The target was a fibronectin type-III domain-containing protein from Acidobacteriota, and the sequence used may be a single domain of it. The site lay across several β-strands and their neighbouring loops, and the binder was a nanobody (VHH). All structures and binding effects here were computed rather than measured, so they may be mistaken.

Target sequence: MDELTPKQCEAIAQNHAIELRFTKPAGLTLEVWRREGDTTGWELIAATTRQRYVDRPTKPGQYYEYRTRAKKGEAVSDFSPSTVVYGK

Starting nanobody: QVQLQESGGGLVQAGGSLRLSCAASGSISSIWEFGWYRQAPGKEREQVAGIFSDGDTEYADSVKGRFTISRDNDTVYLQMNSLKPEDTAVYYCAAIDVLGPPRGDEFDYWGQGTQVTVSS

Predicted structure:
């Protein structure tokens, strides 16, 4: 599973949304985790096989942080490096 | 509101080609993604292709190299070449609007579907 640890995702602020872009093998399931402050807890917001994901709604000026991990059956990888983005 | 209407489905022999169209109407300026999905009898609905607002595209592995999604203004196309019997399904157009009601991984609007049947 460690060889499947995802790369840091790219996060792009859109109007009231955050677009996430992943660099991963096609078909690999990623869990997407978010927190809304650097002191808040992490929340699982999605599991996806897609190369992009849109998180919505998001608040203008709000701190968002994302990280991902690969999932295969019941096994999970380590988390990716996190990415910070402010809502727009 | 956005309305999506598919056309171009039909019966075709294996190895043949079809071009599906999806006419989008309504408030489409905030659409982040248009997509094509399909559902074969007894199977889960699956993504075929997507086209994002920046023009980039995404494909299921099973159709890469054979299918091409494109967009011209308010019409989205799916060119399907080298068709196989396994491509037989109802094909749906779908859209994500970043200003619409929220849901992270779900499309906001769906067409009624168009049948594609590939005979062997």
């Amino acid at each position: 599973m460690d060889e499947l640890t995802p790369k840091q995702c790219e996060a792009i602020a859109q109007n009231h949304a955050i677009e996430l872009r992943f660099t991963k093998p096609a078909g690999l399931t990623l869990e997407v985790w978010r927190r809304e402050g650097d002191t808040t807890g992490w929340e699982l917001i999605a599991a996806t096989t897609r190369q992009r994901y849109v998180d919505r709604p998001t608040k203008p000026g709000q701190y968002y942080e994302y990280r991902t991990r690969a999932k295969k059956g019941e096994a999970v990888s380590d988390f990716s490096p996190s990415t910070v983005v402010y809502g727009k | 509101q956005v309305q999506l209407q598919e056309s171009g489905g039909g019966l075709v022999q294996a190895g043949g080609s079809l071009r599906l169209s999806c006419a989008a109407s309504g408030s489409i300026s905030s659409i982040w993604e248009f997509g094509w999905y399909r559902q074969a009898p007894g199977k889960e609905r699956e993504q075929v292709a997507g086209i994002f607002s920046d023009g980039d595209t995404e494909y299921a592995d099973s159709v890469k190299g054979r299918f091409t999604i494109s967009r011209d203004n308010d019409t989205v196309y799916l060119q399907m070449n080298s068709l196989k019997p396994e491509d037989t399904a109802v094909y749906y157009c779908a859209a994500i609007d970043v200003l619409g009601p929220p849901r992270g991984d779900e499309f906001d609007y769906w067409g009624q579907g168009t049948q594609v049947t590939v005979s062997s």

Numbering is sequential along each chain and follows no antibody scheme. In the starting model, the nanobody's acidic residues formed salt bridges with target arginines: Glu33 and Glu58 with Arg50, Asp54 with Arg21 and Arg52, Asp56 with Arg52, and Asp108 with Arg56. Its Trp32 and Phe52 lay against the target's strands, while CDR3 reached target Tyr53, Arg56 and Pro57. Each step was made on, and compared with, the best design so far, called the baseline.

## Step 1: F52R

F52R, in CDR2, ranked far worse than the starting design. The nanobody's Phe52 had packed against target Arg52, and the variant could not be placed with confidence. Trading an aromatic ring for a positive charge beside an arginine was probably unfavourable.

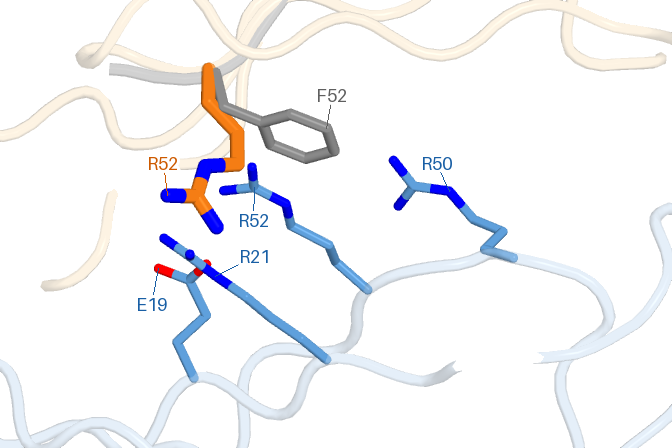
F52R laid onto the earlier pose, with the old side chain in gray, the new one in orange and target Glu19, Arg21, Arg50 and Arg52 in blue. Throughout, dashed lines are the polar contacts of just the one model drawn; only those that persist from model to model count as bonds in the text.

## Step 2: F52L

F52L was expected to reduce affinity sharply, and it too left the binding mode uncertain. Leucine carries no charge, so repulsion could not explain both results at this position. More likely, target Arg52 needed a flat ring against its guanidinium group.

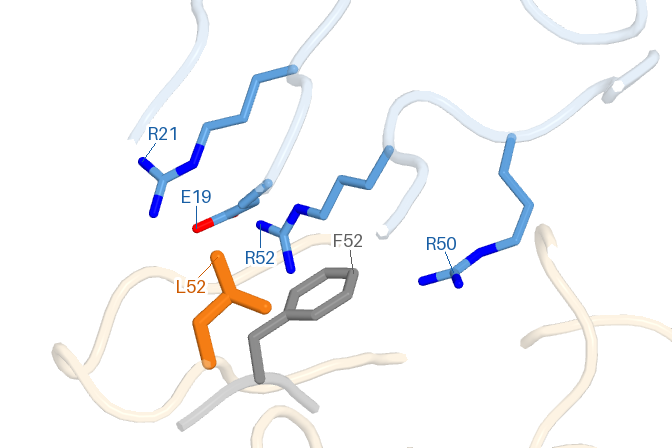
F52L with target Glu19, Arg21, Arg50 and Arg52.

## Step 3: I96E and P101S

Together, the CDR3 mutations I96E and P101S ranked much worse, with no reliable model of the complex. Ile96 had only grazed target Arg50, Val54 and Arg56, and Pro101 had just brushed that same Arg56. Such light contacts did not explain the drop, although either residue may have helped shape the loop.

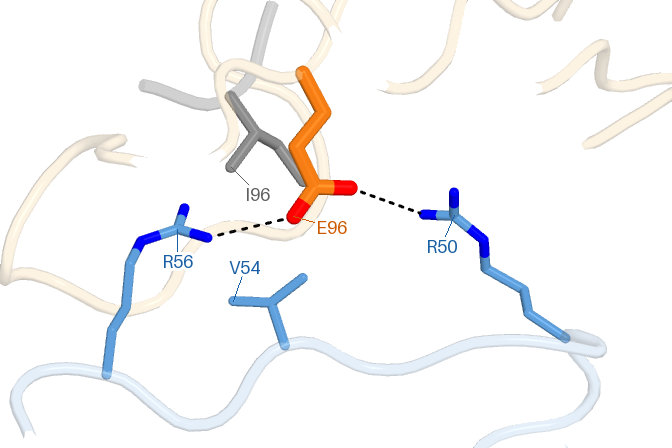
I96E with target Arg50, Val54 and Arg56.

## Step 4: E58R and R103Y

Combining E58R in CDR2 with R103Y in CDR3 gave a far worse ranking and no dependable pose. Glu58 had formed a salt bridge with target Arg50 and rested against target Gln51, whereas Arg103 had hardly reached target Arg56. This step could not separate the two mutations.

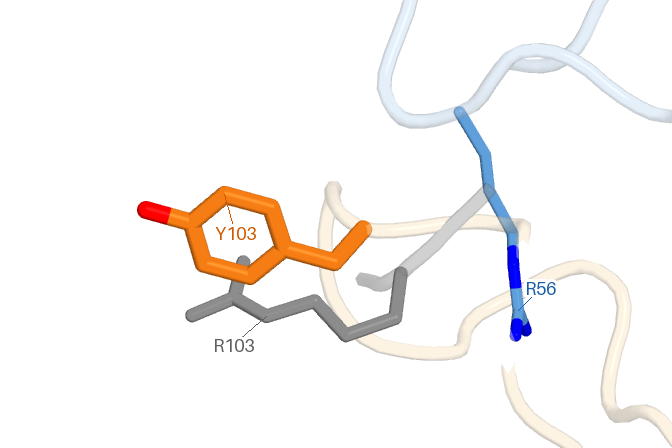
R103Y laid onto the earlier pose, with target Arg56.

## Step 5: L99R

With L99R in CDR3, predicted affinity fell steeply and the nanobody's placement became uncertain. Leu99 had made no lasting contact with the target, so no lost interaction accounted for this. Extra positive charge near an arginine-rich surface, or a disturbed loop, might have been responsible.

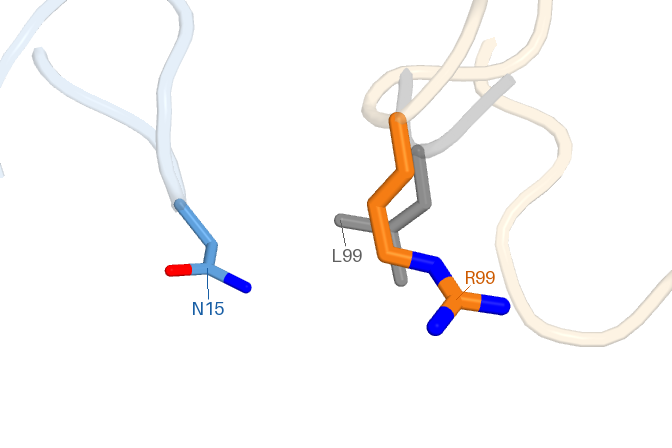
L99R with target Asn15.

## Step 6: W32Q and D108Q

The pair W32Q and D108Q ranked worse and yielded no trustworthy pose. In CDR1, Trp32 had covered target Glu19, Arg52 and Val54, and in CDR3, Asp108 had paired with target Arg56. Glutamine offers neither a broad ring nor a negative charge, so either replacement could have mattered.

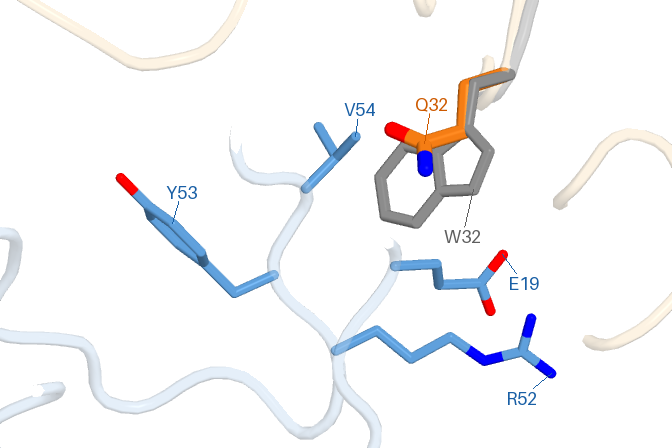
W32Q laid onto the earlier pose, with target Glu19, Arg52, Tyr53 and Val54.

## Step 7: G100T

G100T, in CDR3, was expected to enhance affinity. Gly100 had no steady partner, but Thr100 made a backbone hydrogen bond to target Arg56, and the nearby Pro102 came to pack against that arginine. Replacing flexible glycine with a β-branched residue may have steadied the loop in a suitable shape. This design became the baseline.

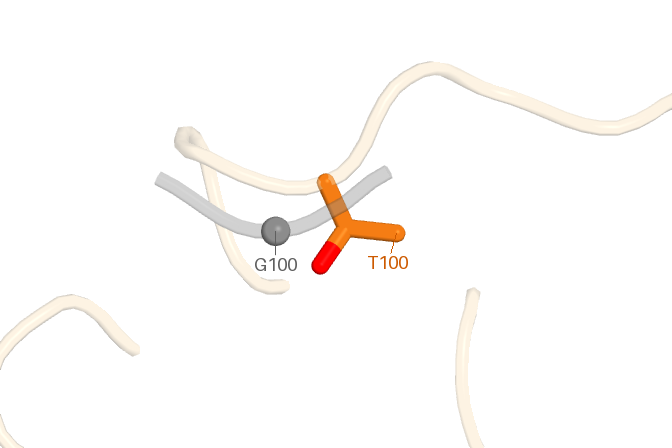
G100T, with no target residue close enough to be drawn.

## Step 8: D56S

D56S in CDR2 left the ranking about the same. Asp56 had packed against target Arg52 and formed a salt bridge with it, and serine kept a hydrogen bond instead. The nanobody's Asp54 also lost its salt bridge to that arginine, while Trp32 lost its packing there and its hydrogen bond to target Glu19. The charge at position 56 thus seemed dispensable, but the baseline kept aspartate.

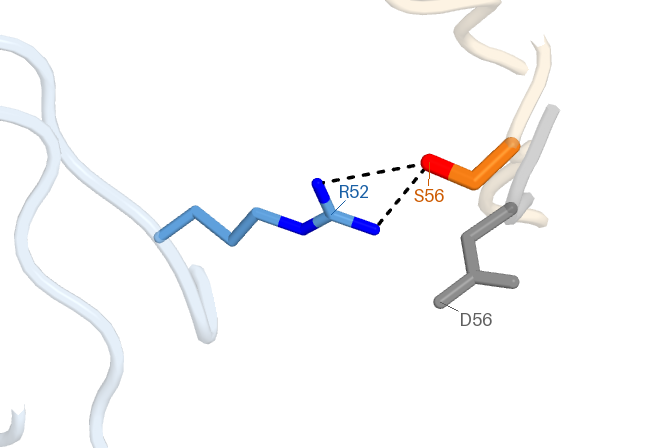
D56S with target Arg52.

## Step 9: T100V

Predicted affinity hardly moved with T100V. Valine preserved the backbone hydrogen bond to target Arg56. Elsewhere, the nanobody's Val98 gained packing against that arginine and its Phe107 slipped off target Arg50. Valine resembles threonine without the hydroxyl, which suggested that shape mattered more than polarity here. Thr100 was retained.

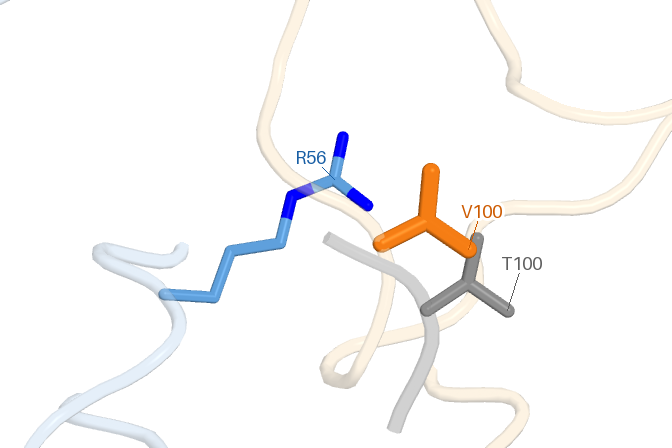
T100V with target Arg56.

## Step 10: E33Y and E58G

E33Y in CDR1 and E58G in CDR2 ranked far below the baseline, and no convincing pose emerged. Both glutamates had formed salt bridges with target Arg50, and Glu58 had also packed against target Gln51 and hydrogen-bonded to its backbone. Removing both at once may have left that target loop too little support.

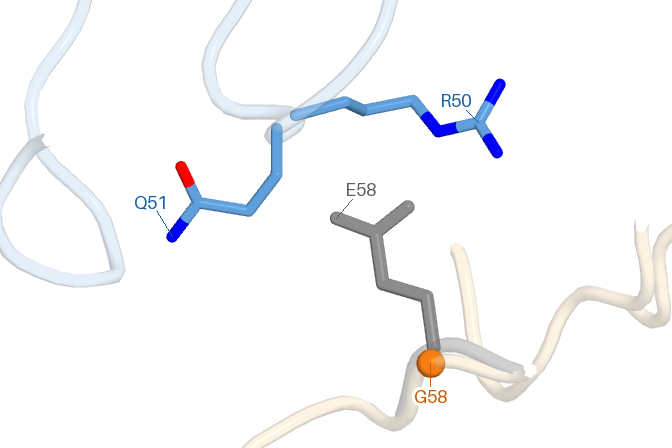
E58G laid onto the earlier pose, with target Arg50 and Gln51.

## Step 11: D56Q and I96Q

D56Q with I96Q was expected to reduce affinity greatly, and the complex could not be modelled reliably. Asp56 had paired with target Arg52, while Ile96 had only skimmed target Val54 and Arg56. Since serine was tolerated at 56, lost charge alone seemed an unlikely cause. Both variants with a polar residue at 96 fared badly, though neither changed it alone.

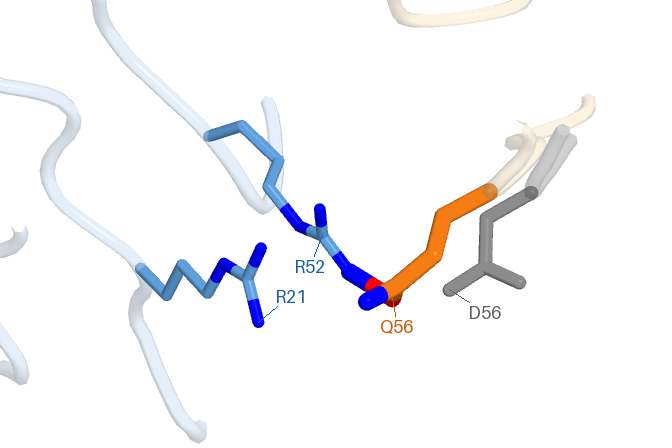
D56Q with target Arg21 and Arg52.

## Step 12: D54L and F107I

Introducing D54L in CDR2 and F107I in CDR3 made the ranking much worse and the pose doubtful. Asp54 had bridged target Arg21 and Arg52, whose charges leucine cannot balance. Phe107 had packed against target Arg50. The lost salt bridges were a plausible cause, but the lost ring could have contributed.

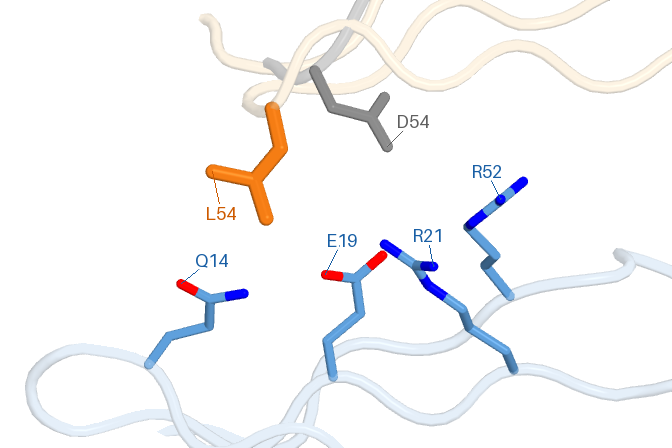
D54L with target Gln14, Glu19, Arg21 and Arg52.

## Step 13: E58D

E58D ranked worse than the baseline. Aspartate kept the salt bridge with target Arg50 but, being a methylene shorter, gave up the packing and hydrogen bond with target Gln51. The nanobody's Phe107 also lost its packing against that arginine. Negative charge alone was apparently not enough at position 58.

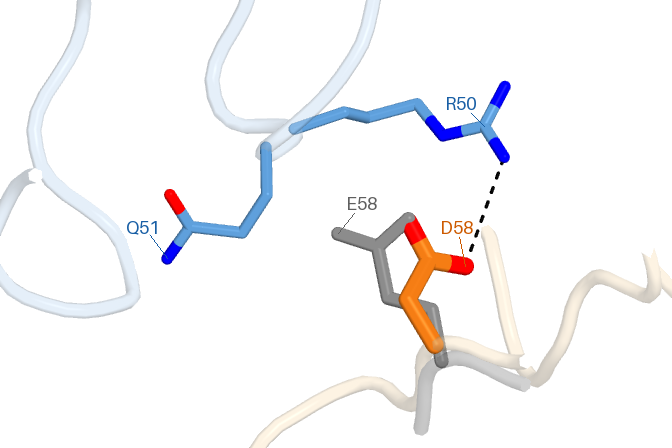
E58D with target Arg50 and Gln51.

## Step 14: D108S

On its own, D108S was expected to reduce affinity. The salt bridge from Asp108 to target Arg56 disappeared, and the short, neutral serine found no steady partner. This pointed to a useful role for the acid, and it could explain some or all of the decline in step 6.

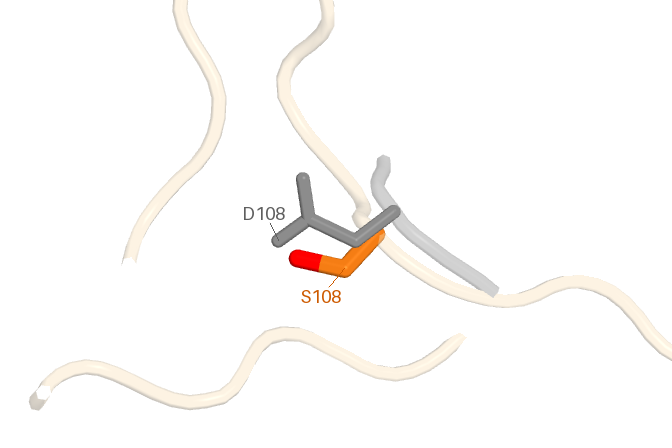
D108S with the old binder laid onto the new pose and no target residue near enough to be drawn.

## Step 15: E58R

E58R, this time alone, ranked about level with the baseline and was not kept. Glutamate's contacts with target Arg50 and Gln51 gave way to a positive charge close to that arginine, and the nanobody's Phe107 again lost its packing. The contacts did not explain why this was tolerated when aspartate was not, though side-chain length may have mattered. The result cast suspicion on R103Y in step 4, but the baseline had changed since then.

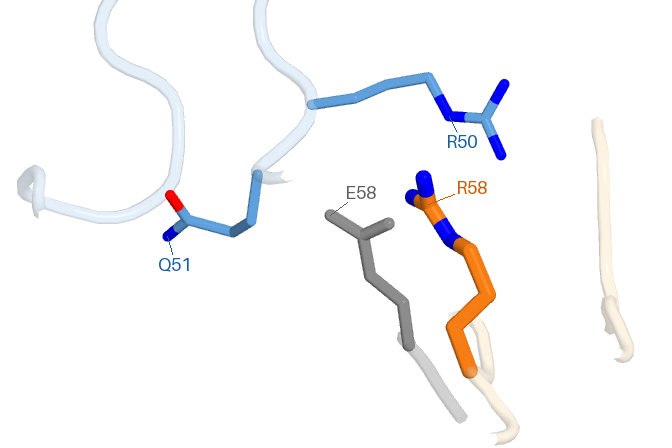
E58R with target Arg50 and Gln51.

## Step 16: P102S

P102S in CDR3 ranked better. Pro102 had simply packed against target Arg56. Serine kept that contact and added hydrogen bonds to the arginine's backbone, including one from its own main chain. Unlike proline, serine has a backbone NH to donate, as well as a hydroxyl.

The surrounding loop also appeared to settle closer: Pro101 packed against target Pro57, Gly104 made a backbone hydrogen bond to target Tyr53, and Asp105 met target Thr48. The baseline now carried G100T and P102S.

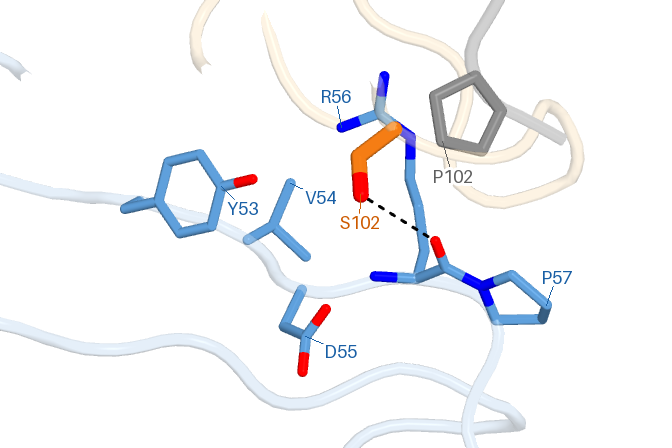
P102S with target Tyr53, Val54, Asp55, Arg56 and Pro57.

## Step 17: E58Q

E58Q made little difference to predicted affinity. Glutamine packed against target Gln51 in place of glutamate's hydrogen bond there and its salt bridge with target Arg50. The nanobody's framework Gln47 gained a hydrogen bond to that arginine. Across the single mutations at 58, length seemed to count for more than charge. Glu58 stayed in the baseline.

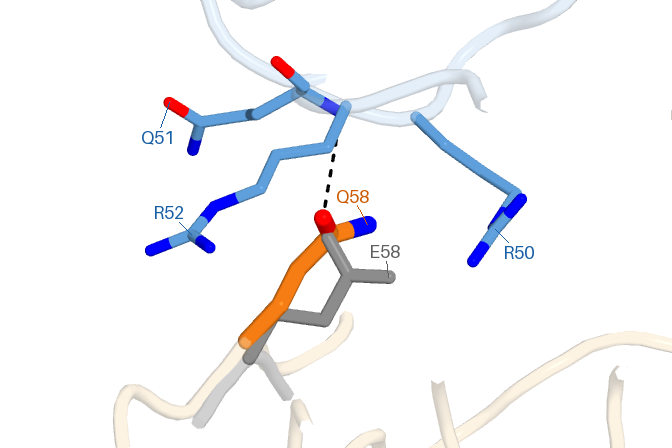
E58Q with target Arg50, Gln51 and Arg52.

## Step 18: F52Y and V98I

F52Y in CDR2 together with V98I in CDR3 ranked far better. Tyr52 packed against target Arg52 as phenylalanine had, preserving the ring that arginine and leucine lacked. Val98 had touched target Ala17, and the larger isoleucine reached target Val54 as well, plausibly covering more of this hydrophobic patch. The gain came despite Glu58 losing its salt bridge with target Arg50. Neither mutation was tested alone, and both entered the baseline.

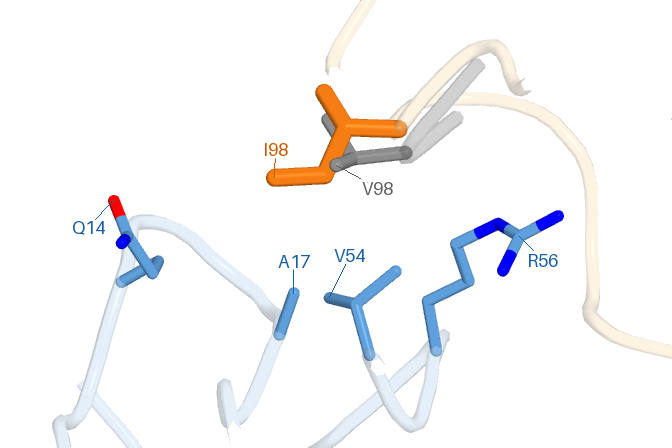
V98I with target Gln14, Ala17, Val54 and Arg56.

## Step 19: E33Y and E106T

E33Y in CDR1, paired with E106T in CDR3, was expected to enhance affinity. Position 33 exchanged its salt bridge with target Arg50 for aromatic packing, while the nanobody's Gln47 and Phe107 stopped packing against that arginine. Glu106 had only brushed target Arg56, and threonine made no steady contact.

Both mutations were kept, and the benefit could not be assigned to either. Tyr33 was clearly acceptable in this setting, so the drop in step 10 may have come from E58G or from the different baseline.

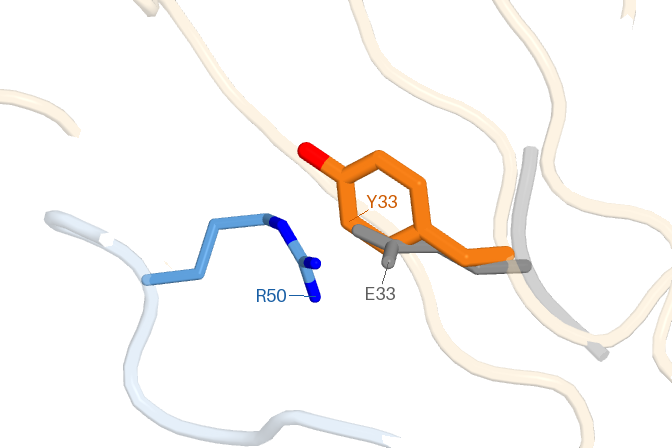
E33Y with target Arg50.

## The final design

The best design overall carried E33Y, F52Y, V98I, G100T, P102S and E106T. It ranked far better than the start, and its interface was predicted with confidence.

Final nanobody: QVQLQESGGGLVQAGGSLRLSCAASGSISSIWYFGWYRQAPGKEREQVAGIYSDGDTEYADSVKGRFTISRDNDTVYLQMNSLKPEDTAVYYCAAIDILTPSRGDTFDYWGQGTQVTVSS

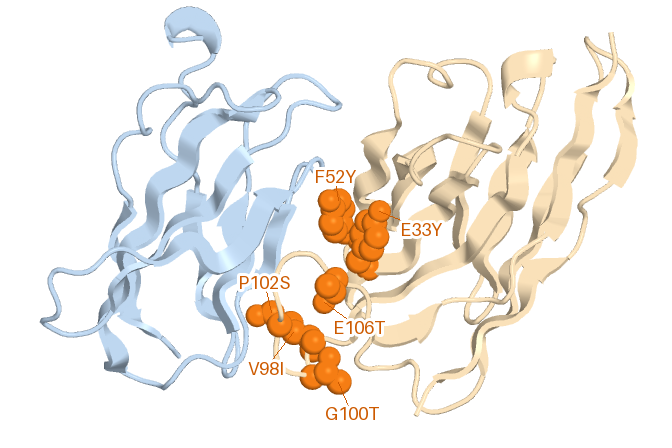
The final complex, with the target in pale blue, the nanobody in pale orange and the side chains that differ from the start as orange spheres.

## What the predictions favoured

The predictions favoured meeting the target's arginines with a mixture of aromatic rings and well-placed acids. Target Arg52 was covered by the nanobody's Trp32 and Tyr52, with the tyrosine also hydrogen-bonding to its backbone. Target Arg50 lay against Tyr33 and formed a salt bridge with Asp105. Among the acids, Asp108 opposite target Arg56 had the clearest support. Asp54, between target Arg21 and Arg52, also looked worth keeping, though it was only changed as part of a pair. Charge mattered less at nanobody positions 56, which accepted serine, and 58, which seemed to need a long side chain beside target Gln51.

In CDR3, the models favoured a loop that fitted closely around target Arg56, with backbone hydrogen bonds from Asp97, a β-branched residue at 100 and serine at 102. Beside these, hydrophobic Ile98 covered target Ala17 and Val54.

The changes to avoid were a non-aromatic residue at nanobody position 52, a short side chain at 58, arginine at 99 and loss of the acid at 108. Replacing Trp32 or Arg103, or making Ile96 polar, also looked risky, although that evidence came only from paired mutations.